The binder covers a face of the target formed by its strands and the end of a neighbouring helix, offering exposed backbone, a few hydrophobic side chains and a rim of charges. The target is an HTH domain protein from the Terrabacteria group, possibly one domain of a longer chain, and the binder is an antibody Fv.

Target: MNVGLNKTEKKVIELLIENPSMTSIELSEKIGVTKRTIERAFKSLQEKEMIERIGSKRDVNWIVAR

Starting binder: VH: QVQLQQSGPELVRPGVSVKISCKGSGYTFTYHSMHWVKQSHAKSLEWIGVFIIRQDKANYNQKFKGRATMTVDKSSSTAYMELARLTSEDSAIYYCARLVLSGTGGTGMGYWGQGTSVTVSS VL: DIVLTQSPASLAVSLGQRATISCRASESLYFDGENYLNWFQQKPGQPPKLLISAASYLKSGVPARFIGSGSGTDFSLNIHPVEEDDTAMYFCQQEVDLPYTFGGGTKLEIK

The two are predicted to dock like this:
């Protein structure tokens, strides 16, 4: 998968590889950006086929393509 | 070109098991999940579950838990779904499916196998 | 389980006119900034074909006359203008919560 990733997107990937169940709130706190910025990163990464969302609202599991 | 190729039709007696294969090609098999979907006569679509290949982990629809078993063989890029203790209500077309990018947002099941017809004769 | 109720169960539409298919969810499909509602088209003897994801995002290669809209619990698929090739079954599907579920389907015929 050959895509250009910004700094937030790279950090999200790194953190989801370590913990696939991290929430948007946990990621925003860990990276130091707003929840909305994380939501945009999720959208962008899904469009780029870098992540897939599997699970429920309370127990999400992110699949990272690498 | 992503392709999902399923095993051929099955005609079986009640009470036995069937194991359906789905070979993925044209992509890195372990980077993705594999979903299984049942379509019974007329239109009814039911999600059986998903196998998360990298994590070696299955999530089953409770309706099929205990009867359906999803597995993969990474070396052959093949997913399997076995359904046990078949009844006539299990007569259906069974699909494997993979998520795809759908333009500028979200994902969905965009790659489907051709389907495997299972007929349980009474 | 999230129940998706489609209406109508069937409709017949004249060539060039508008078809509207509704999908209502028993609970909100909105989560983390997205509506996890997909639309599929299925012709006889074929697997379902993904048309729209996240309520309104058109899959590459799908004609722009397919328009998905809605949010939360109420969604629609509009087809305008309807063409002969649009004769098919249409399903909505949610991916917000396990188990993933489908609507009961809508049969579209061109009269």
């Amino acid at each position: 998968m050959n895509v250009g990733l910004n700094k937030t997107e790279k950090k999200v990937i790194e953190l989801l590889i370590e913990n696939p169940s991290m929430t948007s709130i946990e990621l925003s706190e860990k990276i130091g950006v707003t929840k909305r910025t994380i939501e945009r990163a999720f959208k962008s990464l899904q469009e780029k086929e870098m992540i897939e969302r599997i699970g429920s609202k309370r127990d999400v599991n992110w699949i990272v393509a690498r | 070109q992503v392709q999902l190729q399923q095993s051929g039709p099955e005609l079986v007696r009640p009470g036995v098991s069937v194991k359906i294969s789905c070979k993925g090609s044209g992509y890195t098999f372990t980077y993705h999940s594999m979903h299984w979907v049942k379509q019974s006569h007329a239109k009814s679509l039911e999600w059986i579950g998903v196998f998360i290949i990298r994590q070696d982990k299955a999530n089953y629809n409770q309706k099929f838990k205990g009867r359906a078993t999803m597995t993969v063989d990474k070396s052959s890029s093949t997913a399997y779904m076995e359904l046990a203790r078949l009844t006539s209500e299990d007569s259906a077309i069974y699909y494997c499916a993979r998520l795809v990018l759908s333009g500028t947002g979200g994902t969905g099941m965009g790659y489907w196998g051709q389907g495997t017809s299972v007929t349980v004769s009474s | 389980d999230i129940v998706l109720t489609q209406s109508p169960a069937s409709l017949a539409v004249s060539l060039g006119q508008r078809a509207t298919i509704s999908c209502r969810a028993s609970e909100s499909l909105y989560f983390d900034g997205e509506n996890y509602l997909n639309w599929f088209q299925q012709k006889p003897g074929q697997p379902p074909k993904l048309l729209i994801s996240a309520a309104s995002y058109l899959k590459s290669g799908v004609p722009a006359r397919f328009i998905g809209s809605g949010s939360g619990t109420d969604f629609s698929l509009n087809i305008h203008p309807v063409e002969e090739d649009d004769t098919a079954m249409y399903f909505c599907q949610q991916e917000v919560d396990l188990p993933y579920t489908f609507g009961g389907g809508t049969k579209l015929e061109i009269k």

All structures and outcomes here are computed, with changes in binding predicted from models rather than measured. Numbering is sequential along each chain, and binder residues are called heavy or light.

## Step 1: Three heavy positions

Here heavy R54→I, L99→K and G105→H are examined. R54 hydrogen-bonds to the backbone of target R66, L99 rests against target E52, and G105 grazes target E47. Predicted binding is essentially unaffected, so the starting design remains the running best.

K99 forms a salt bridge with target E52 and bonds to the target R53 backbone, while H105 still only grazes. I54 loses the bond to target R66, and heavy S33 its bond to target E52. Gains and losses may cancel.

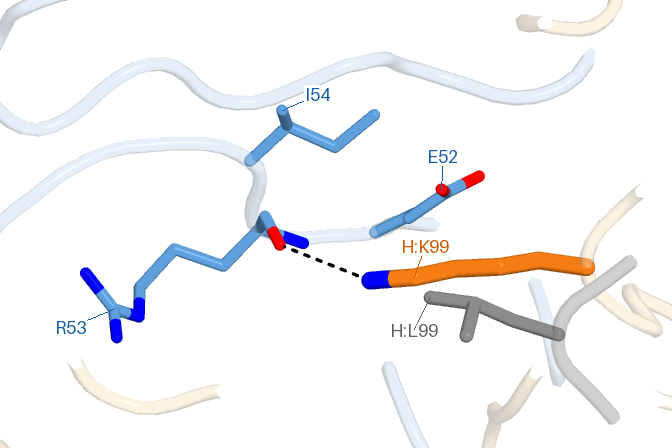
Heavy L99→K beside target E52, R53 and I54, with the old side chain gray, the new one orange and target residues blue. Only one of the repeated predictions is pictured each time, with dashes for its possible hydrogen bonds; some don't hold up in repeat predictions, and the text doesn't count them.

## Step 2: Light 28

Light S28→E alters a residue whose backbone bonds to target K57. The variant is predicted to be indistinguishable from the running best and is not kept. E28 makes the same bond, which probably depends little on the side chain.

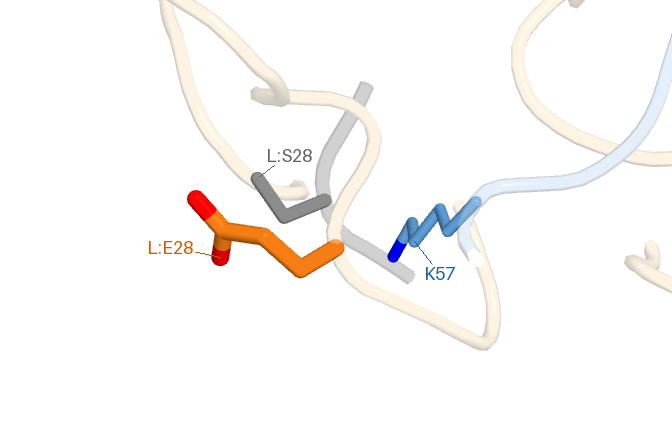
Light S28→E beside target K57.

## Step 3: Heavy 54

Heavy R54→W replaces the arginine bonded to the target R66 backbone. Carrying it, the binder is predicted to bind like the running best, which stands. The tryptophan lies against R66 instead, and nearby contacts shift. Since isoleucine was also tolerated, the arginine's bond looks dispensable.

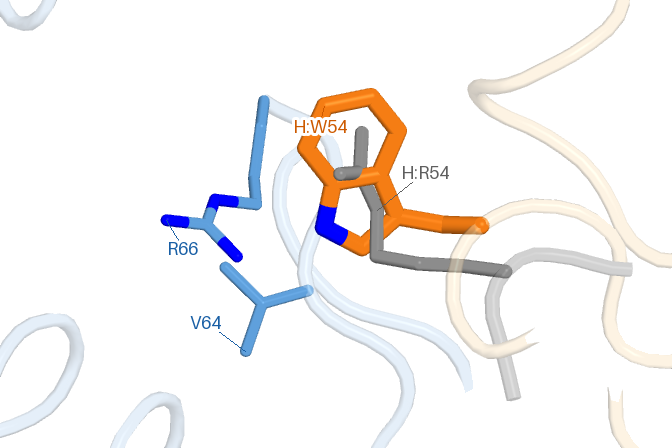
Heavy R54→W beside target V64 and R66.

## Step 4: Light 100

Light Y100→H replaces a tyrosine bonded to the target R53 backbone. Applied to the running best, it is neutral in the model and is set aside. The shorter histidine finds no stable partner, but new contacts, including a salt bridge from heavy R98 to target E49, may compensate.

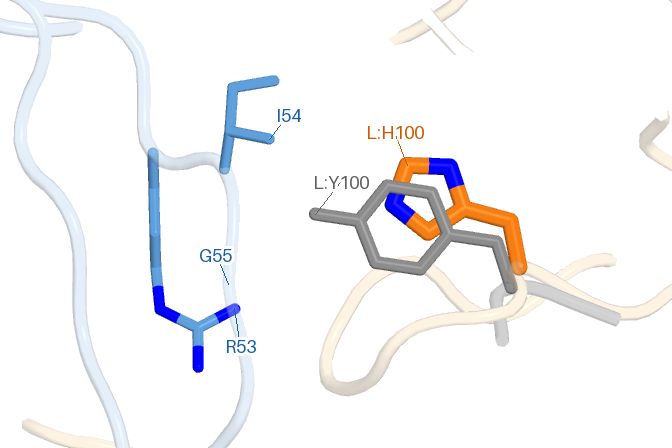
Light Y100→H beside target R53, I54 and G55.

## Step 5: Heavy 33

Heavy S33→R replaces a small residue that hydrogen-bonds to target E52. The predicted effect on affinity is severely detrimental, and the change is dropped. The model cannot place the binder reliably, so there are no contacts to read. Arginine complements glutamate in charge, but probably lacks room here.

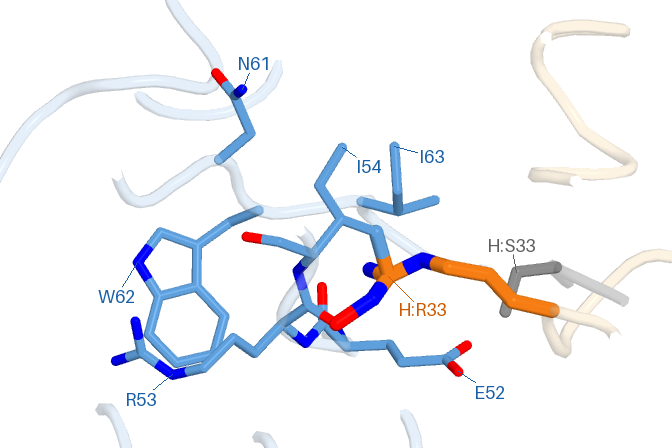
Heavy S33→R with target E52, I54, I63 and their neighbours.

## Step 6: Heavy 102 and 104

Heavy S102→G and T104→S trim CDR-H3, where S102 has no lasting contact and T104 only brushes target E47. Where both are made, predicted affinity climbs, giving a new running best.

G102 forms a backbone-to-backbone hydrogen bond with target Q46, S104 stays free, and heavy L101 gains contact with target E52. Smaller residues may let the loop settle closer, though neither change can be credited alone.

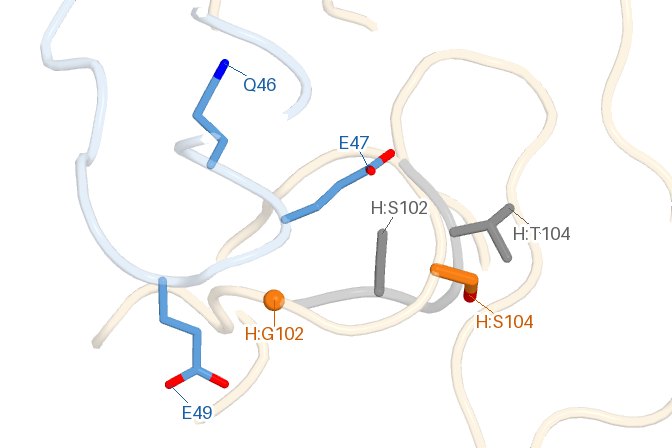
Heavy S102→G and T104→S near target Q46, E47 and E49, with the old binder laid onto the new pose.

## Step 7: Light 97

Here light D97→E is examined. The aspartate lies against target S56 and K57 and bonds to the K57 backbone. Predicted binding is enhanced, and the change joins the running best.

Glutamate keeps those contacts and adds a hydrogen bond to target S56, although light Y57 loses one to target K43. The extra methylene probably supplies useful reach while preserving the charge.

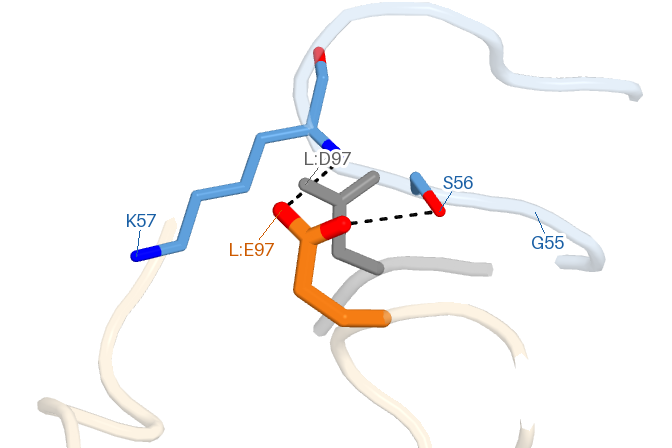
Light D97→E beside target G55, S56 and K57.

## Step 8: Light 32

Light D32→F replaces an aspartate that bonds to target S24, forms a salt bridge with K35, touches F42 and sits near the like-charged E39. The variant is predicted to be far looser than the running best and is discarded.

The ring touches only target E39. Losing the hydrogen bond and salt bridge apparently costs more than relieving the repulsion gains.

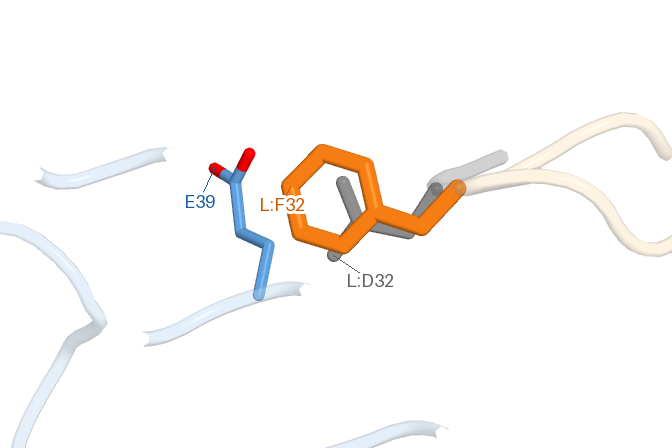
Light D32→F beside target E39, with the old binder laid onto the new pose.

## Step 9: Heavy 106, light 36 and 95

Heavy G106→N comes with light Y36→D and E95→Q. G106 skims target Q46, E47 and E49; Y36 bonds to target Q46 and leans on R53; and the E95 backbone bonds to target R53. Carrying all three, the binder is predicted to bind far worse, and none is kept.

No dependable pose emerges. Removing the tyrosine ring or crowding the glycine's site could be responsible, but the effects cannot be separated.

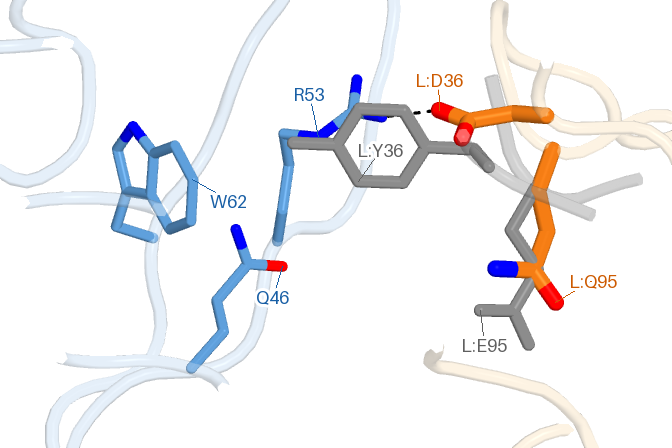
Light Y36→D and E95→Q with target Q46, R53 and W62.

## Step 10: Light 32

Light D32→R reverses the charge on the residue held by target S24 and K35. Applied to the running best, it strongly disfavors predicted binding and is dropped.

The binder's placement becomes uncertain. Arginine might have paired with target E39, but it would also confront K35. Both replacements suggest that this site prefers a short acid.

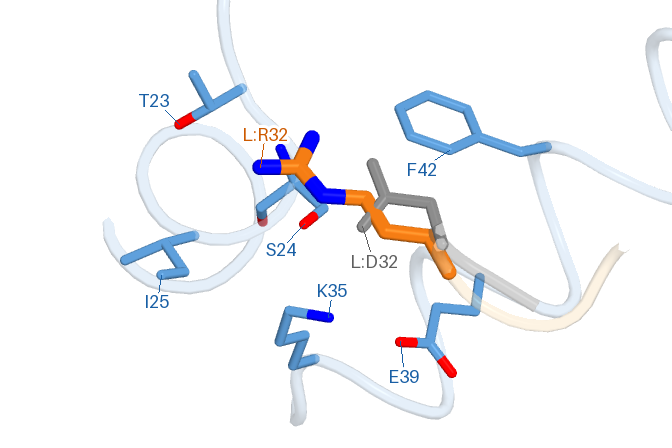
Light D32→R near target S24, K35, E39 and F42, with the variant laid onto the earlier design's pose.

## Step 11: Heavy 102

Heavy G102→W replaces a glycine whose backbone, in the running best, bonds to that of target E49. The expected effect on affinity is detrimental, so glycine stays. Tryptophan loses the bond and merely brushes target Q46, E47 and E49, probably because its bulk prevents a close backbone approach.

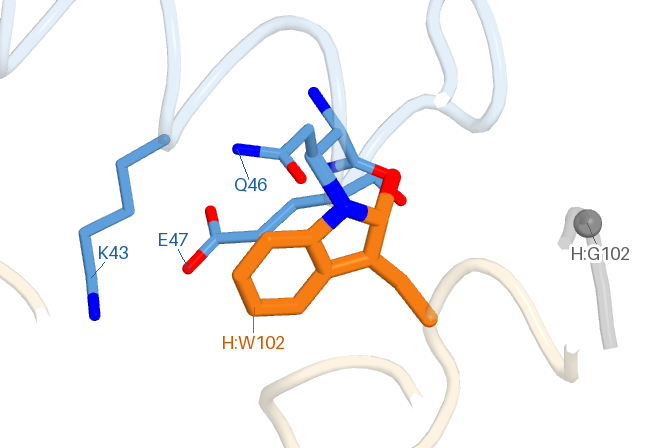
Heavy G102→W near target K43, Q46 and E47, with the old binder laid onto the new pose.

## Step 12: Heavy 105

Heavy G105→Y alters another glycine now bonded through its backbone to target E49. Where it is made, predicted affinity slips, and glycine is retained.

The ring meets target E47, but the bond disappears, as does heavy T107's contact with target Q46. Histidine was tolerated here in step 1, alongside other changes and before this bond existed, so bulk may matter only once the loop sits close.

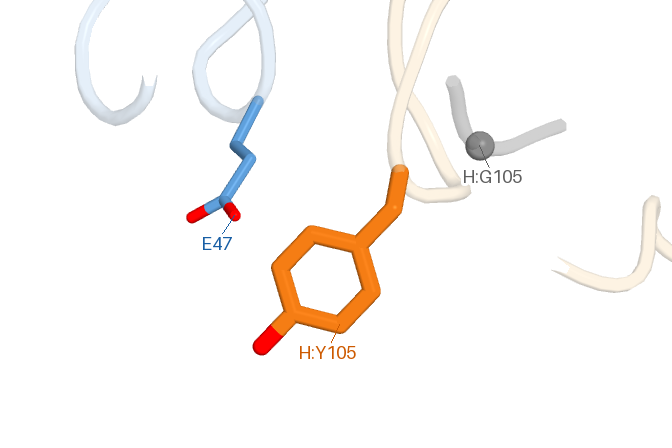
Heavy G105→Y beside target E47, with the old binder laid onto the new pose.

## Step 13: Light 98

Here light L98→F is examined. The leucine covers target G55, and its backbone bonds to target S56. Modelled binding is enhanced, making this the running best.

Phenylalanine keeps both contacts and also reaches target I54. Heavy L99 joins it there, and the heavy V100 and L101 backbones bond to target E52 as heavy S33 lets go. A broad ring plausibly suits the flat surface over a glycine and buries more of the isoleucine.

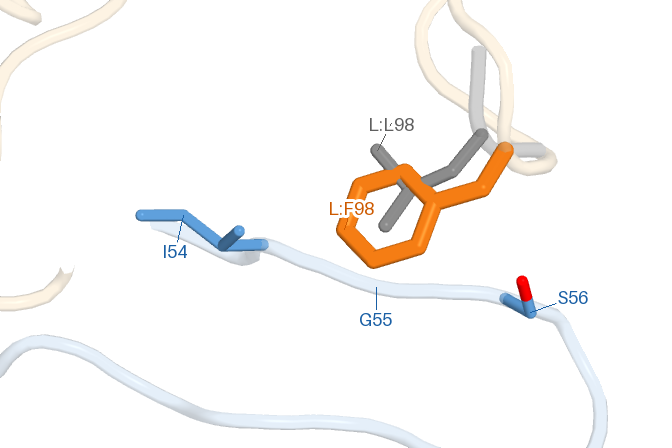
Light L98→F beside target I54, G55 and S56.

## Step 14: Heavy 100, light 33 and 57

Heavy V100→N comes with light G33→N and Y57→K. The V100 backbone bonds to target E52, G33 grazes target E39 and K43, and Y57 rests on target E47. The variant is predicted to be looser than the running best and is not kept.

None of the new residues holds a contact, not even the lysine with target E47. Heavy L101 also loses its hold on target I51, E52 and I63, which may explain the decline without identifying the change responsible.

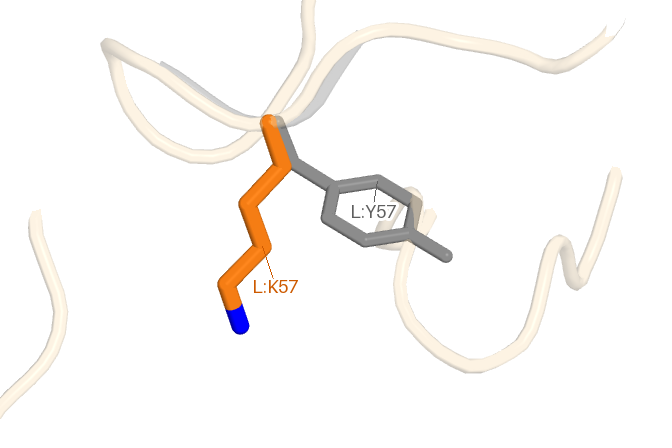
Light Y57→K, with the old binder laid onto the new pose and no target residue near enough to draw.

## Step 15: Heavy 99, light 30 and 95

Heavy L99→P comes with light Y30→F and E95→H. L99 touches target E52 and I54, Y30 has no regular partner, and the E95 backbone bonds to target R53. Carrying these, the binder is predicted to bind better and becomes the running best.

P99 touches only target E52, F30 stays free, and H95 keeps the backbone bond. CDR-H3 trades backbone bonds to target E52 for new ones from heavy G103 and S104 to target E49. Proline may favor this loop shape, but it is not tested alone.

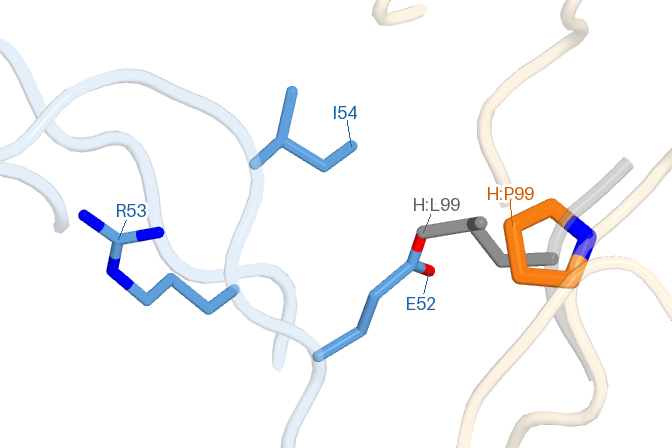
Heavy L99→P beside target E52, R53 and I54.

## Step 16: Light 36

Light Y36→N shortens a residue that bonds to target Q46 and lies against both Q46 and R53. Applied to the running best, it strongly disfavors predicted binding and is discarded.

Asparagine bonds to target R53 but abandons Q46. The light D32 salt bridge to target K35 and the light E97 bond to target S56 also vanish. The ring probably braces the wider interface, consistent with step 9, which also removed it.

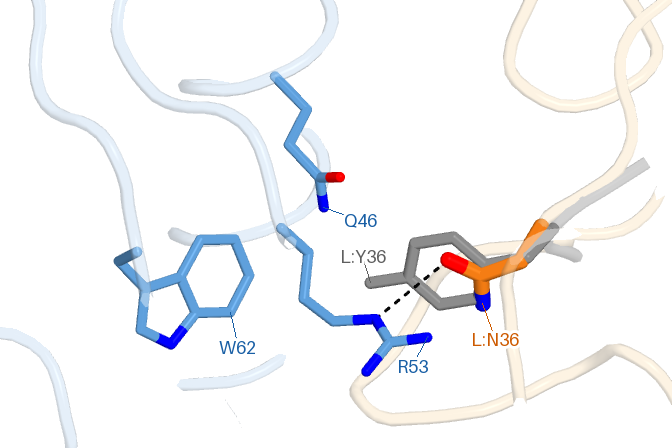
Light Y36→N with target Q46, R53 and W62.

## The resulting design

The overall best comes from step 15 and carries heavy L99→P, S102→G and T104→S with light Y30→F, E95→H, D97→E and L98→F. Its interface is modelled with confidence, and it is predicted to bind far better than the starting design.

Its sequence: VH: QVQLQQSGPELVRPGVSVKISCKGSGYTFTYHSMHWVKQSHAKSLEWIGVFIIRQDKANYNQKFKGRATMTVDKSSSTAYMELARLTSEDSAIYYCARPVLGGSGGTGMGYWGQGTSVTVSS VL: DIVLTQSPASLAVSLGQRATISCRASESLFFDGENYLNWFQQKPGQPPKLLISAASYLKSGVPARFIGSGSGTDFSLNIHPVEEDDTAMYFCQQHVEFPYTFGGGTKLEIK

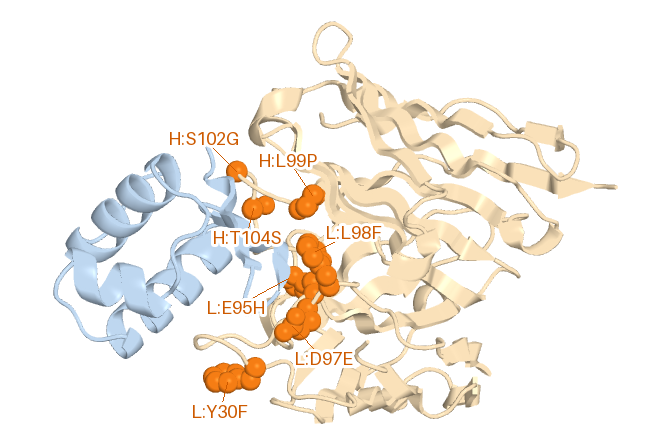
The whole final complex, with the target pale blue, the binder pale orange and side chains that differ from the start as orange spheres.

## What the target wants

The predictions favor a short acid at light 32 for target S24 and K35, and tyrosine at light 36 across target Q46 and R53. Along target I54 to K57, they favor glutamate's reach at light 97 and an aromatic ring at light 98.

In the heavy chain, they favor small residues from 102 to 106, letting the backbone bond around target E47 and E49, while L101 covers target I51 and I63. Heavy 54 and light 28 and 100 appear more forgiving.

The changes to avoid, by these predictions, are bulk at heavy 102 or 105 in the close-fitting loop, arginine at heavy 33, a ring or positive charge at light 32, and a short polar residue at light 36.